Engineer: The target is the DUF6455 domain-containing protein from Paracoccaceae, with this sequence: MDKATFARHSALLQKMAHALDVDLGQALLDGRLAQFPYRDLVSRCAGCDGTQDCERWLDAHMAGAAEAPAYCRNRAVFAHLKGIAQPRSDR
The starting nanobody design is: QVQLVESGGGLVQAGGSLRLSCAASGSTLDFPIMGWYRQAPGKQREVVATSMVLGIKVYADSVKGRFTISRDNDKNTVDLQMNNLKPEDTADYYCRAESLDLDDPNYDYWGQGTQVTVSS
Every structure and every binding effect discussed here is computed, not measured in a laboratory.
Counting residues sequentially along each chain, take binder residue E98 in CDR3. Its side chain hydrogen-bonds to the backbone of target residues Y38 and R39. What does the E98R mutant do?

Analyst: E98R is predicted to destabilize the complex, so the starting design stays the incumbent. The model doesn't settle where R98 sits, so its new contacts can't be read. A likely reason is charge: the substitution replaces an acid with a base close to the target's own R39.

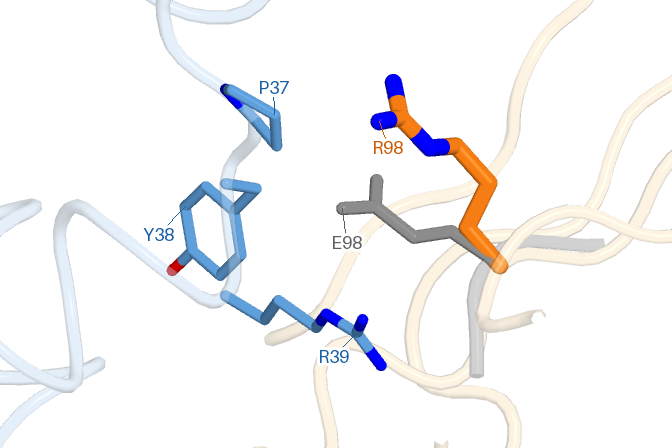
E98R laid onto the earlier design's pose, with the old side chain in gray, the new one in orange and target residues P37, Y38 and R39 in blue. In every panel, a dashed line is a polar contact in that particular model; some don't hold up in repeat predictions, and the text doesn't count them.

Engineer: At the same position, E98L swaps the acid for a greasy side chain of moderate size. The starting contacts are the same, side-chain hydrogen bonds to the backbone of Y38 and R39. What is the predicted effect?

Analyst: The modelled interaction gets weaker, and the incumbent is unchanged. L98 has no reliable placement either. Leucine can neither form a side-chain hydrogen bond nor offer a negative charge near R39, which probably accounts for the loss.

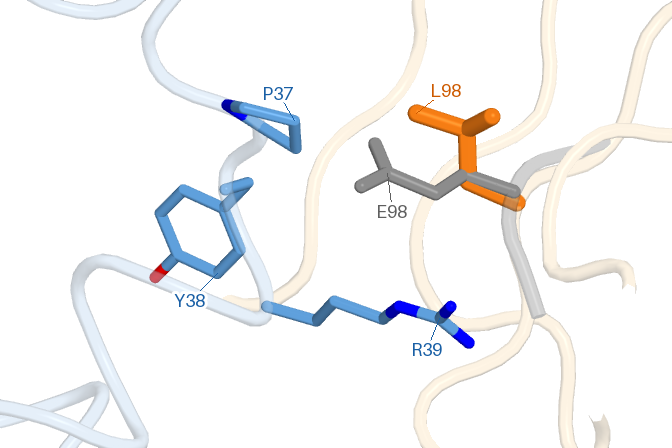
E98L laid onto the earlier design's pose, beside target residues P37, Y38 and R39.

Engineer: Now a triple mutant: I33M in CDR1, with E98W and L102E in CDR3. I33 packs against the target's Y38, E98 makes the hydrogen bonds already described, and L102 rests on M1, R39 and S43. How does the combination fare?

Analyst: It is predicted to destabilize the complex, and none of the three substitutions is carried forward. All three new side chains are placed too uncertainly to assign contacts. Tryptophan removes the acid at 98, as arginine and leucine do, and that may contribute, but the trial can't divide the blame among the three.

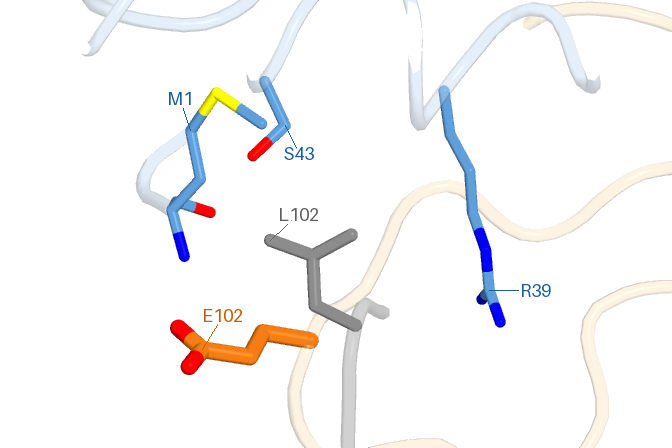
L102E laid onto the earlier design's pose, near target residues M1, R39 and S43.

Engineer: Moving to CDR2, L54 packs against A11 and Q14 on a target helix. The substitution is L54D. Does the acid suit this spot?

Analyst: Not according to the model: the interaction gets weaker, and L54 stays. The position of D54 is unresolved. Aspartate is charged and shorter than leucine, so it probably gives up the nonpolar packing against A11 without a clear replacement.

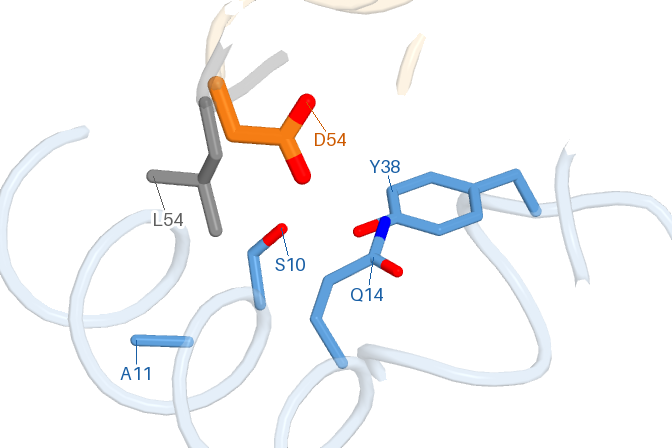
L54D laid onto the earlier design's pose, with target residues S10, A11, Q14 and Y38.

Engineer: One residue earlier in CDR2, V53 packs on the target's Y38. The mutant is V53P, a compact nonpolar residue for another, with a more rigid backbone. What happens?

Analyst: V53P is predicted to stabilize the complex and becomes the new incumbent. P53 keeps the contact with Y38 and adds one with F6. The likely gain is more nonpolar contact with aromatic side chains, perhaps helped by proline's stiffness.

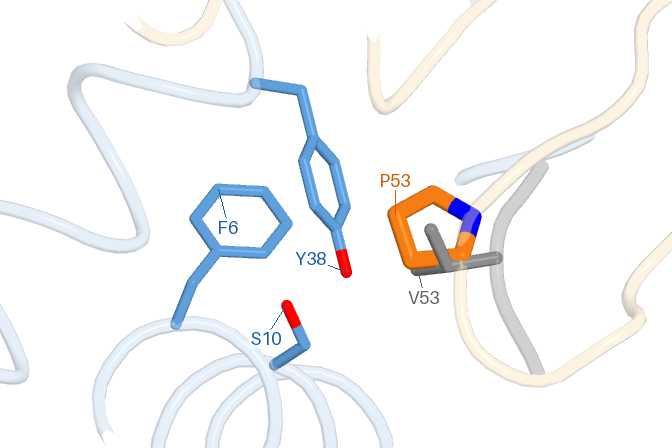
V53P beside target residues F6, S10 and Y38.

Engineer: With P53 in place, return to L54, which touches A11 and Q14. L54F keeps the side chain nonpolar but makes it larger and aromatic. Is that tolerated?

Analyst: The modelled interaction gets weaker, so the incumbent keeps L54. F54 packs on A7, S10 and A11 but no longer on Q14. It makes plenty of contact, so the problem is probably fit: the bulkier ring shifts the packing instead of adding to it.

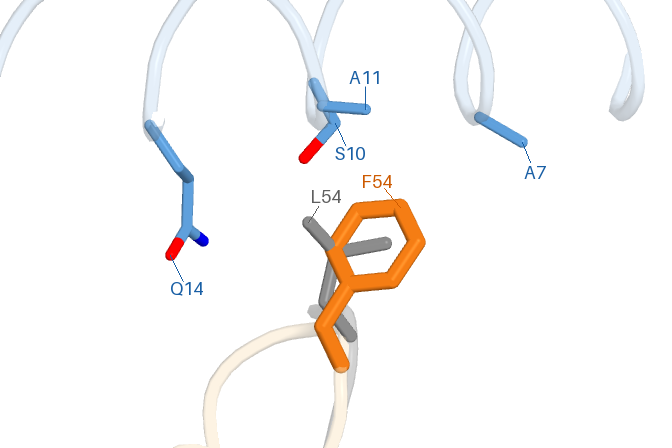
L54F beside target residues A7, S10, A11 and Q14.

Engineer: E98R can be tried again in this new background. In the P53 incumbent, E98 makes only slight contact with P37, Y38 and R39. Does the looser contact change the answer?

Analyst: No. The mutant is predicted to destabilize the complex, this time by a large margin, and E98 is retained. R98 again lacks a dependable pose. Repulsion between two positive side chains, R98 and the target's R39, remains a reasonable inference even though E98's direct contacts are weak here.

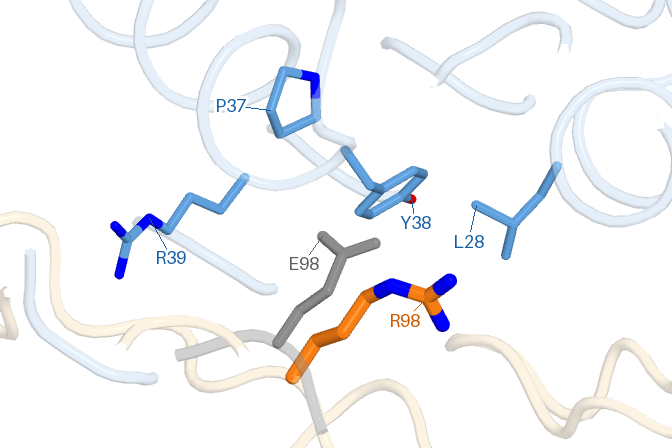
E98R in the P53 background, with target residues L28, P37, Y38 and R39.

Engineer: Another triple mutant combines P53I and I56H in CDR2 with E98Q in CDR3. P53 packs on F6 and Y38, I56 packs on Q14, and E98 lightly touches P37, Y38 and R39. What is the prediction?

Analyst: The modelled interaction gets much weaker, and all three substitutions are dropped. None of the new side chains is placed with confidence. Glutamine is close to glutamate in size but lacks its charge, which may matter near R39. Even so, the changes at 53 and 56 could be equally responsible.

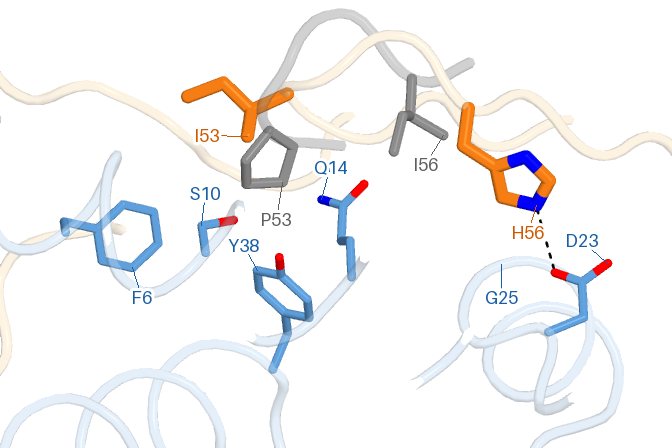
P53I and I56H with target residues F6, S10, Q14, D23, G25 and Y38.

Engineer: P53 can also be tested alone. P53R puts a long, positively charged side chain where proline packs on F6 and Y38. What does it do?

Analyst: P53R is predicted to destabilize the complex strongly, so P53 stays in the incumbent. The arginine's position is not resolved. A plausible cause is the loss of a compact nonpolar surface against F6 and Y38, in exchange for a charge with no evident partner.

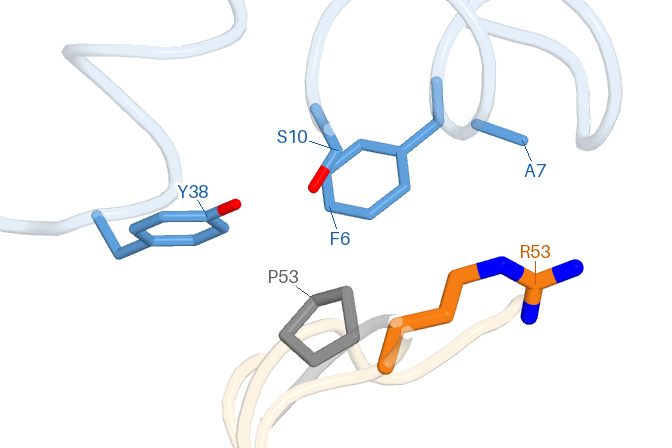
P53R beside target residues F6, A7, S10 and Y38.

Engineer: P53Q is polar too, but uncharged. It replaces the same packing on F6 and Y38. Does removing the charge make a difference?

Analyst: The outcome is much the same: a large predicted weakening, with P53 kept. Q53 has no trustworthy placement. Since a neutral polar residue also fares badly, charge alone is unlikely to be the issue. Proline's nonpolar, compact character seems to be what counts.

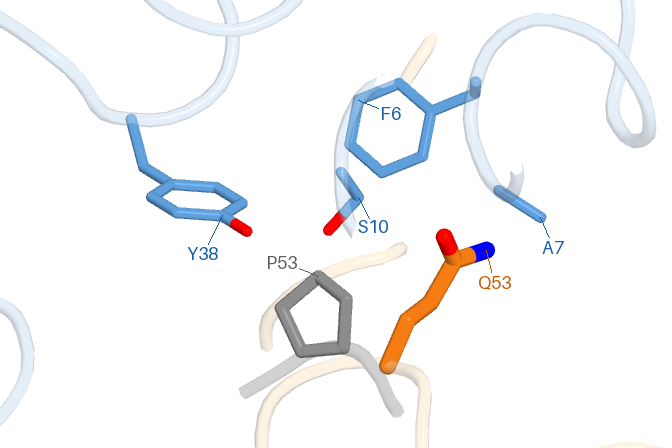
P53Q beside target residues F6, A7, S10 and Y38.

Engineer: The next mutant combines I33Y in CDR1 with E98F and L100S in CDR3. I33 packs on Y38, E98 lightly touches P37, Y38 and R39, and L100 packs on F6. How does it score against the incumbent?

Analyst: It is predicted to destabilize the complex by a wide margin, and nothing is carried forward. The model leaves all three new residues poorly defined. Serine is smaller and more polar than leucine, so packing on F6 probably suffers, while phenylalanine again removes the acid at 98. The trial can't say which change dominates.

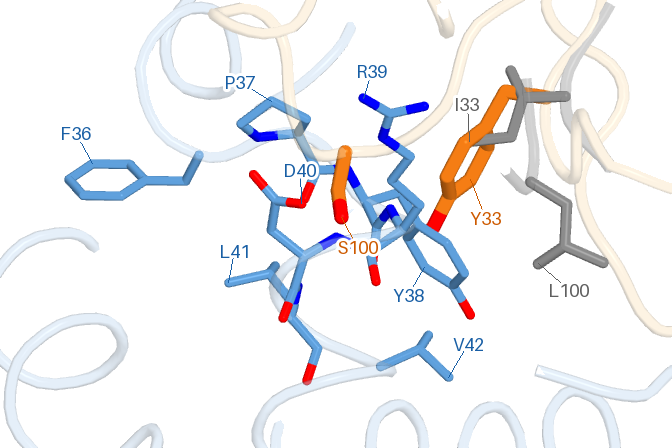
L100S and I33Y laid onto the earlier design's pose, near target residues F36, P37, Y38, R39, D40, L41 and V42.

Engineer: At the far end of CDR2, V58 packs on G25 and L29 of the target. V58K exchanges a small greasy side chain for a long, positively charged one. Which way does it go?

Analyst: V58K is predicted to stabilize the complex and joins P53 in the new incumbent. K58 forms a salt bridge with the target's D23 while still packing on G25 and L29. Elsewhere, I33 gains contact with L28 and M52 with L24, while I56 loses Q14. The likely benefit is opposite charges meeting without loss of the nonpolar contact.

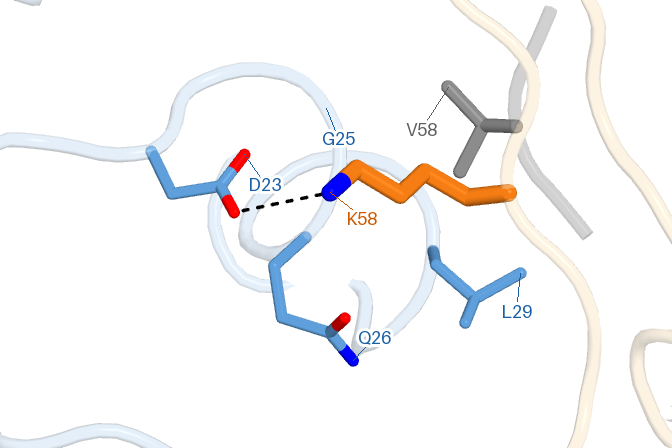
V58K beside target residues D23, G25, Q26 and L29.

Engineer: Next door, Y59 only grazes the target's L29. The substitution is Y59R. What is its effect?

Analyst: The modelled interaction gets stronger, and R59 enters the incumbent. R59 itself touches L29 as lightly as the tyrosine does. I56 regains Q14, but Y107 loses R39. These contacts don't explain the improvement, so its cause is best left open.

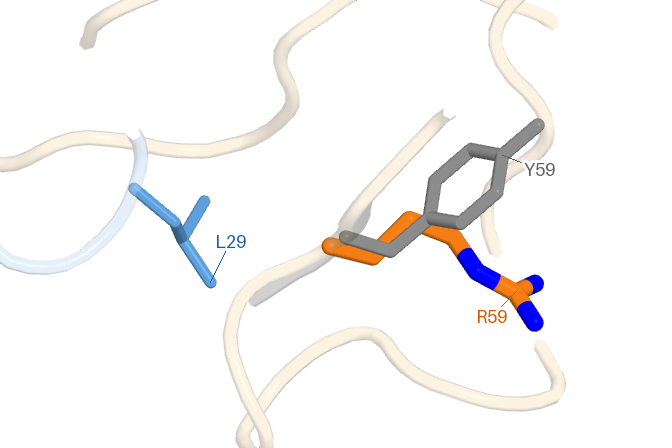
Y59R beside target residue L29.

Engineer: L54F comes round again, now with P53, K58 and R59 present. L54 still packs on A11 and Q14. Does the new background accept the ring?

Analyst: It doesn't: the mutant is predicted to destabilize the complex strongly, and L54 remains. F54 packs on S10 and A11 and again misses Q14. The same inference holds, that phenylalanine is too bulky to reproduce leucine's fit.

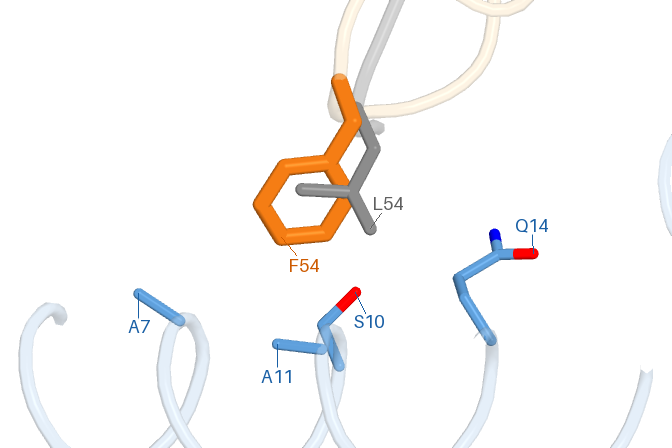
L54F in the later background, with target residues A7, S10, A11 and Q14.

Engineer: A combined mutant carries K57T in CDR2 with S99D and D101N in CDR3. K57 has no steady target contact, S99 barely reaches R39, and D101 hydrogen-bonds to R39 through its backbone. What is predicted?

Analyst: The combination is predicted to stabilize the complex, and all three substitutions are carried forward. T57 stays without steady contact, D99 gains a backbone hydrogen bond to R39, N101 keeps its own, and Y107 packs on R39 again. An added acid at 99 plausibly suits the positive R39, but no single substitution can be credited.

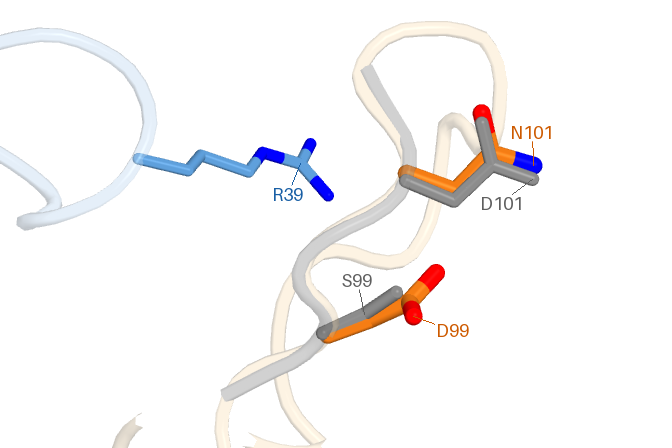
D101N and S99D beside target residue R39.

Engineer: Another triple mutant has T50M and M52F in CDR2 and D104E in CDR3. T50 packs on L28 and L29, M52 on L24, G25, L28 and Y38, and D104 makes a backbone hydrogen bond to R39. Do larger side chains help?

Analyst: The modelled interaction gets much weaker, so the incumbent stands. M50 keeps only L29, F52 keeps G25 and L28, and E104 hardly meets R39. I33 also loses L28, and L102 loses S43. The larger side chains probably disturb a packed region, though their separate effects are unknown.

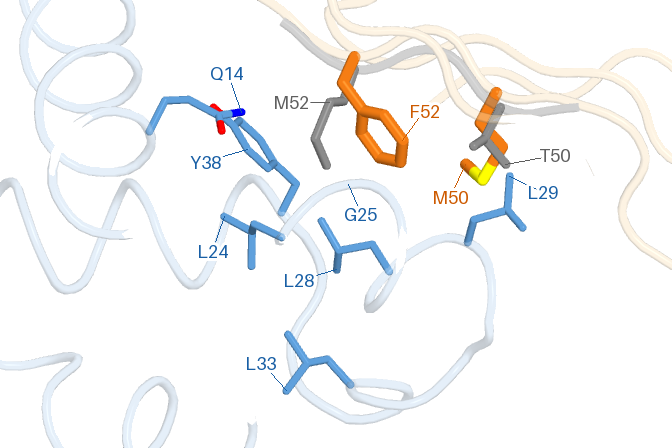
M52F and T50M with target residues Q14, L24, G25, L28, L29, L33 and Y38.

Engineer: Finally for position 58, K58H. The lysine has its salt bridge with D23 and packs on G25, Q26 and L29. Can histidine stand in?

Analyst: K58H is predicted to destabilize the complex strongly, and K58 is kept. The histidine's pose is uncertain. It is shorter than lysine and mostly uncharged at neutral pH, so it probably makes a poorer partner for D23.

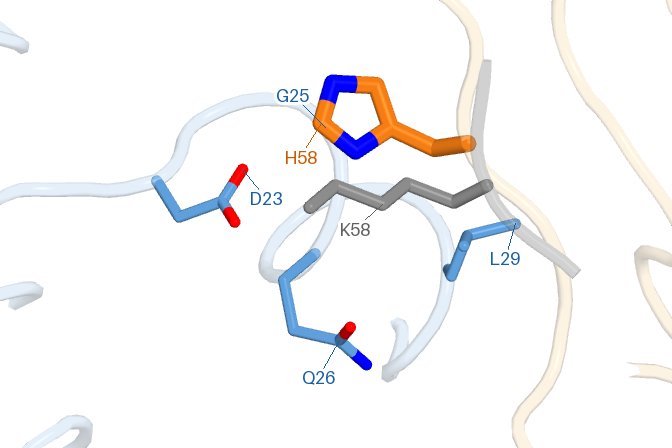
K58H beside target residues D23, G25, Q26 and L29.

Engineer: Which design is the overall best, then?

Analyst: It is the incumbent carrying V53P, K57T, V58K, Y59R, S99D and D101N. It is predicted to bind far better than the start, with moderate confidence in the modelled interface. Its sequence is: QVQLVESGGGLVQAGGSLRLSCAASGSTLDFPIMGWYRQAPGKQREVVATSMPLGITKRADSVKGRFTISRDNDKNTVDLQMNNLKPEDTADYYCRAEDLNLDDPNYDYWGQGTQVTVSS

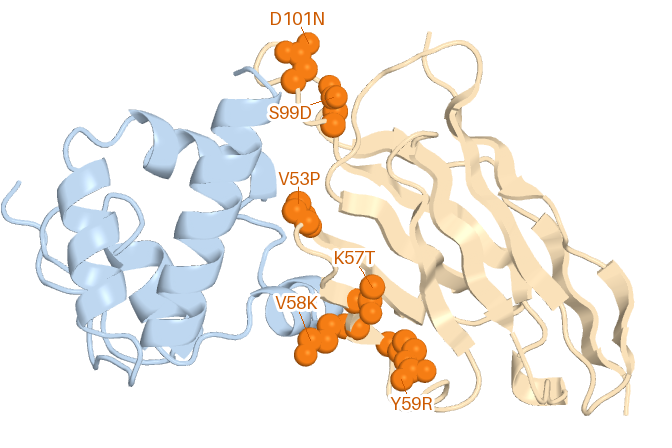
The whole final complex, with the target in pale blue, the binder in pale orange and the side chains that differ from the start as orange spheres.

Engineer: What does this target want from a binder?

Analyst: The predictions favor a nonpolar CDR2 surface with one well-placed positive charge. Position 53 wants compact proline against Y38 and, in some models, F6; arginine and glutamine each do badly there, and isoleucine fails only in company. Position 54 wants leucine, since aspartate is too polar and phenylalanine probably too bulky. Position 58 wants lysine, which pairs with D23 and packs on G25 and L29. R59 helps for reasons the contacts don't show.

In CDR3, keep the acid at E98: arginine and leucine each weaken the predicted complex, and mutants with tryptophan, glutamine or phenylalanine there also lose, though alongside other changes. D99, N101 and D104 hold R39 through backbone hydrogen bonds. The acid at 99 looks favorable, but it arrives together with T57 and N101.

The remaining nonpolar contacts, I33 on L28 and Y38, L100 on F6, L102 on R39 and S43, and T50 and M52 along the L24 to L29 stretch, are best left alone. Changes there lose only in combinations, so that advice is more tentative. D30, which forms a salt bridge with K3, is never varied. Above all, avoid positive charge near R39, polar residues at 53 and extra bulk at 54.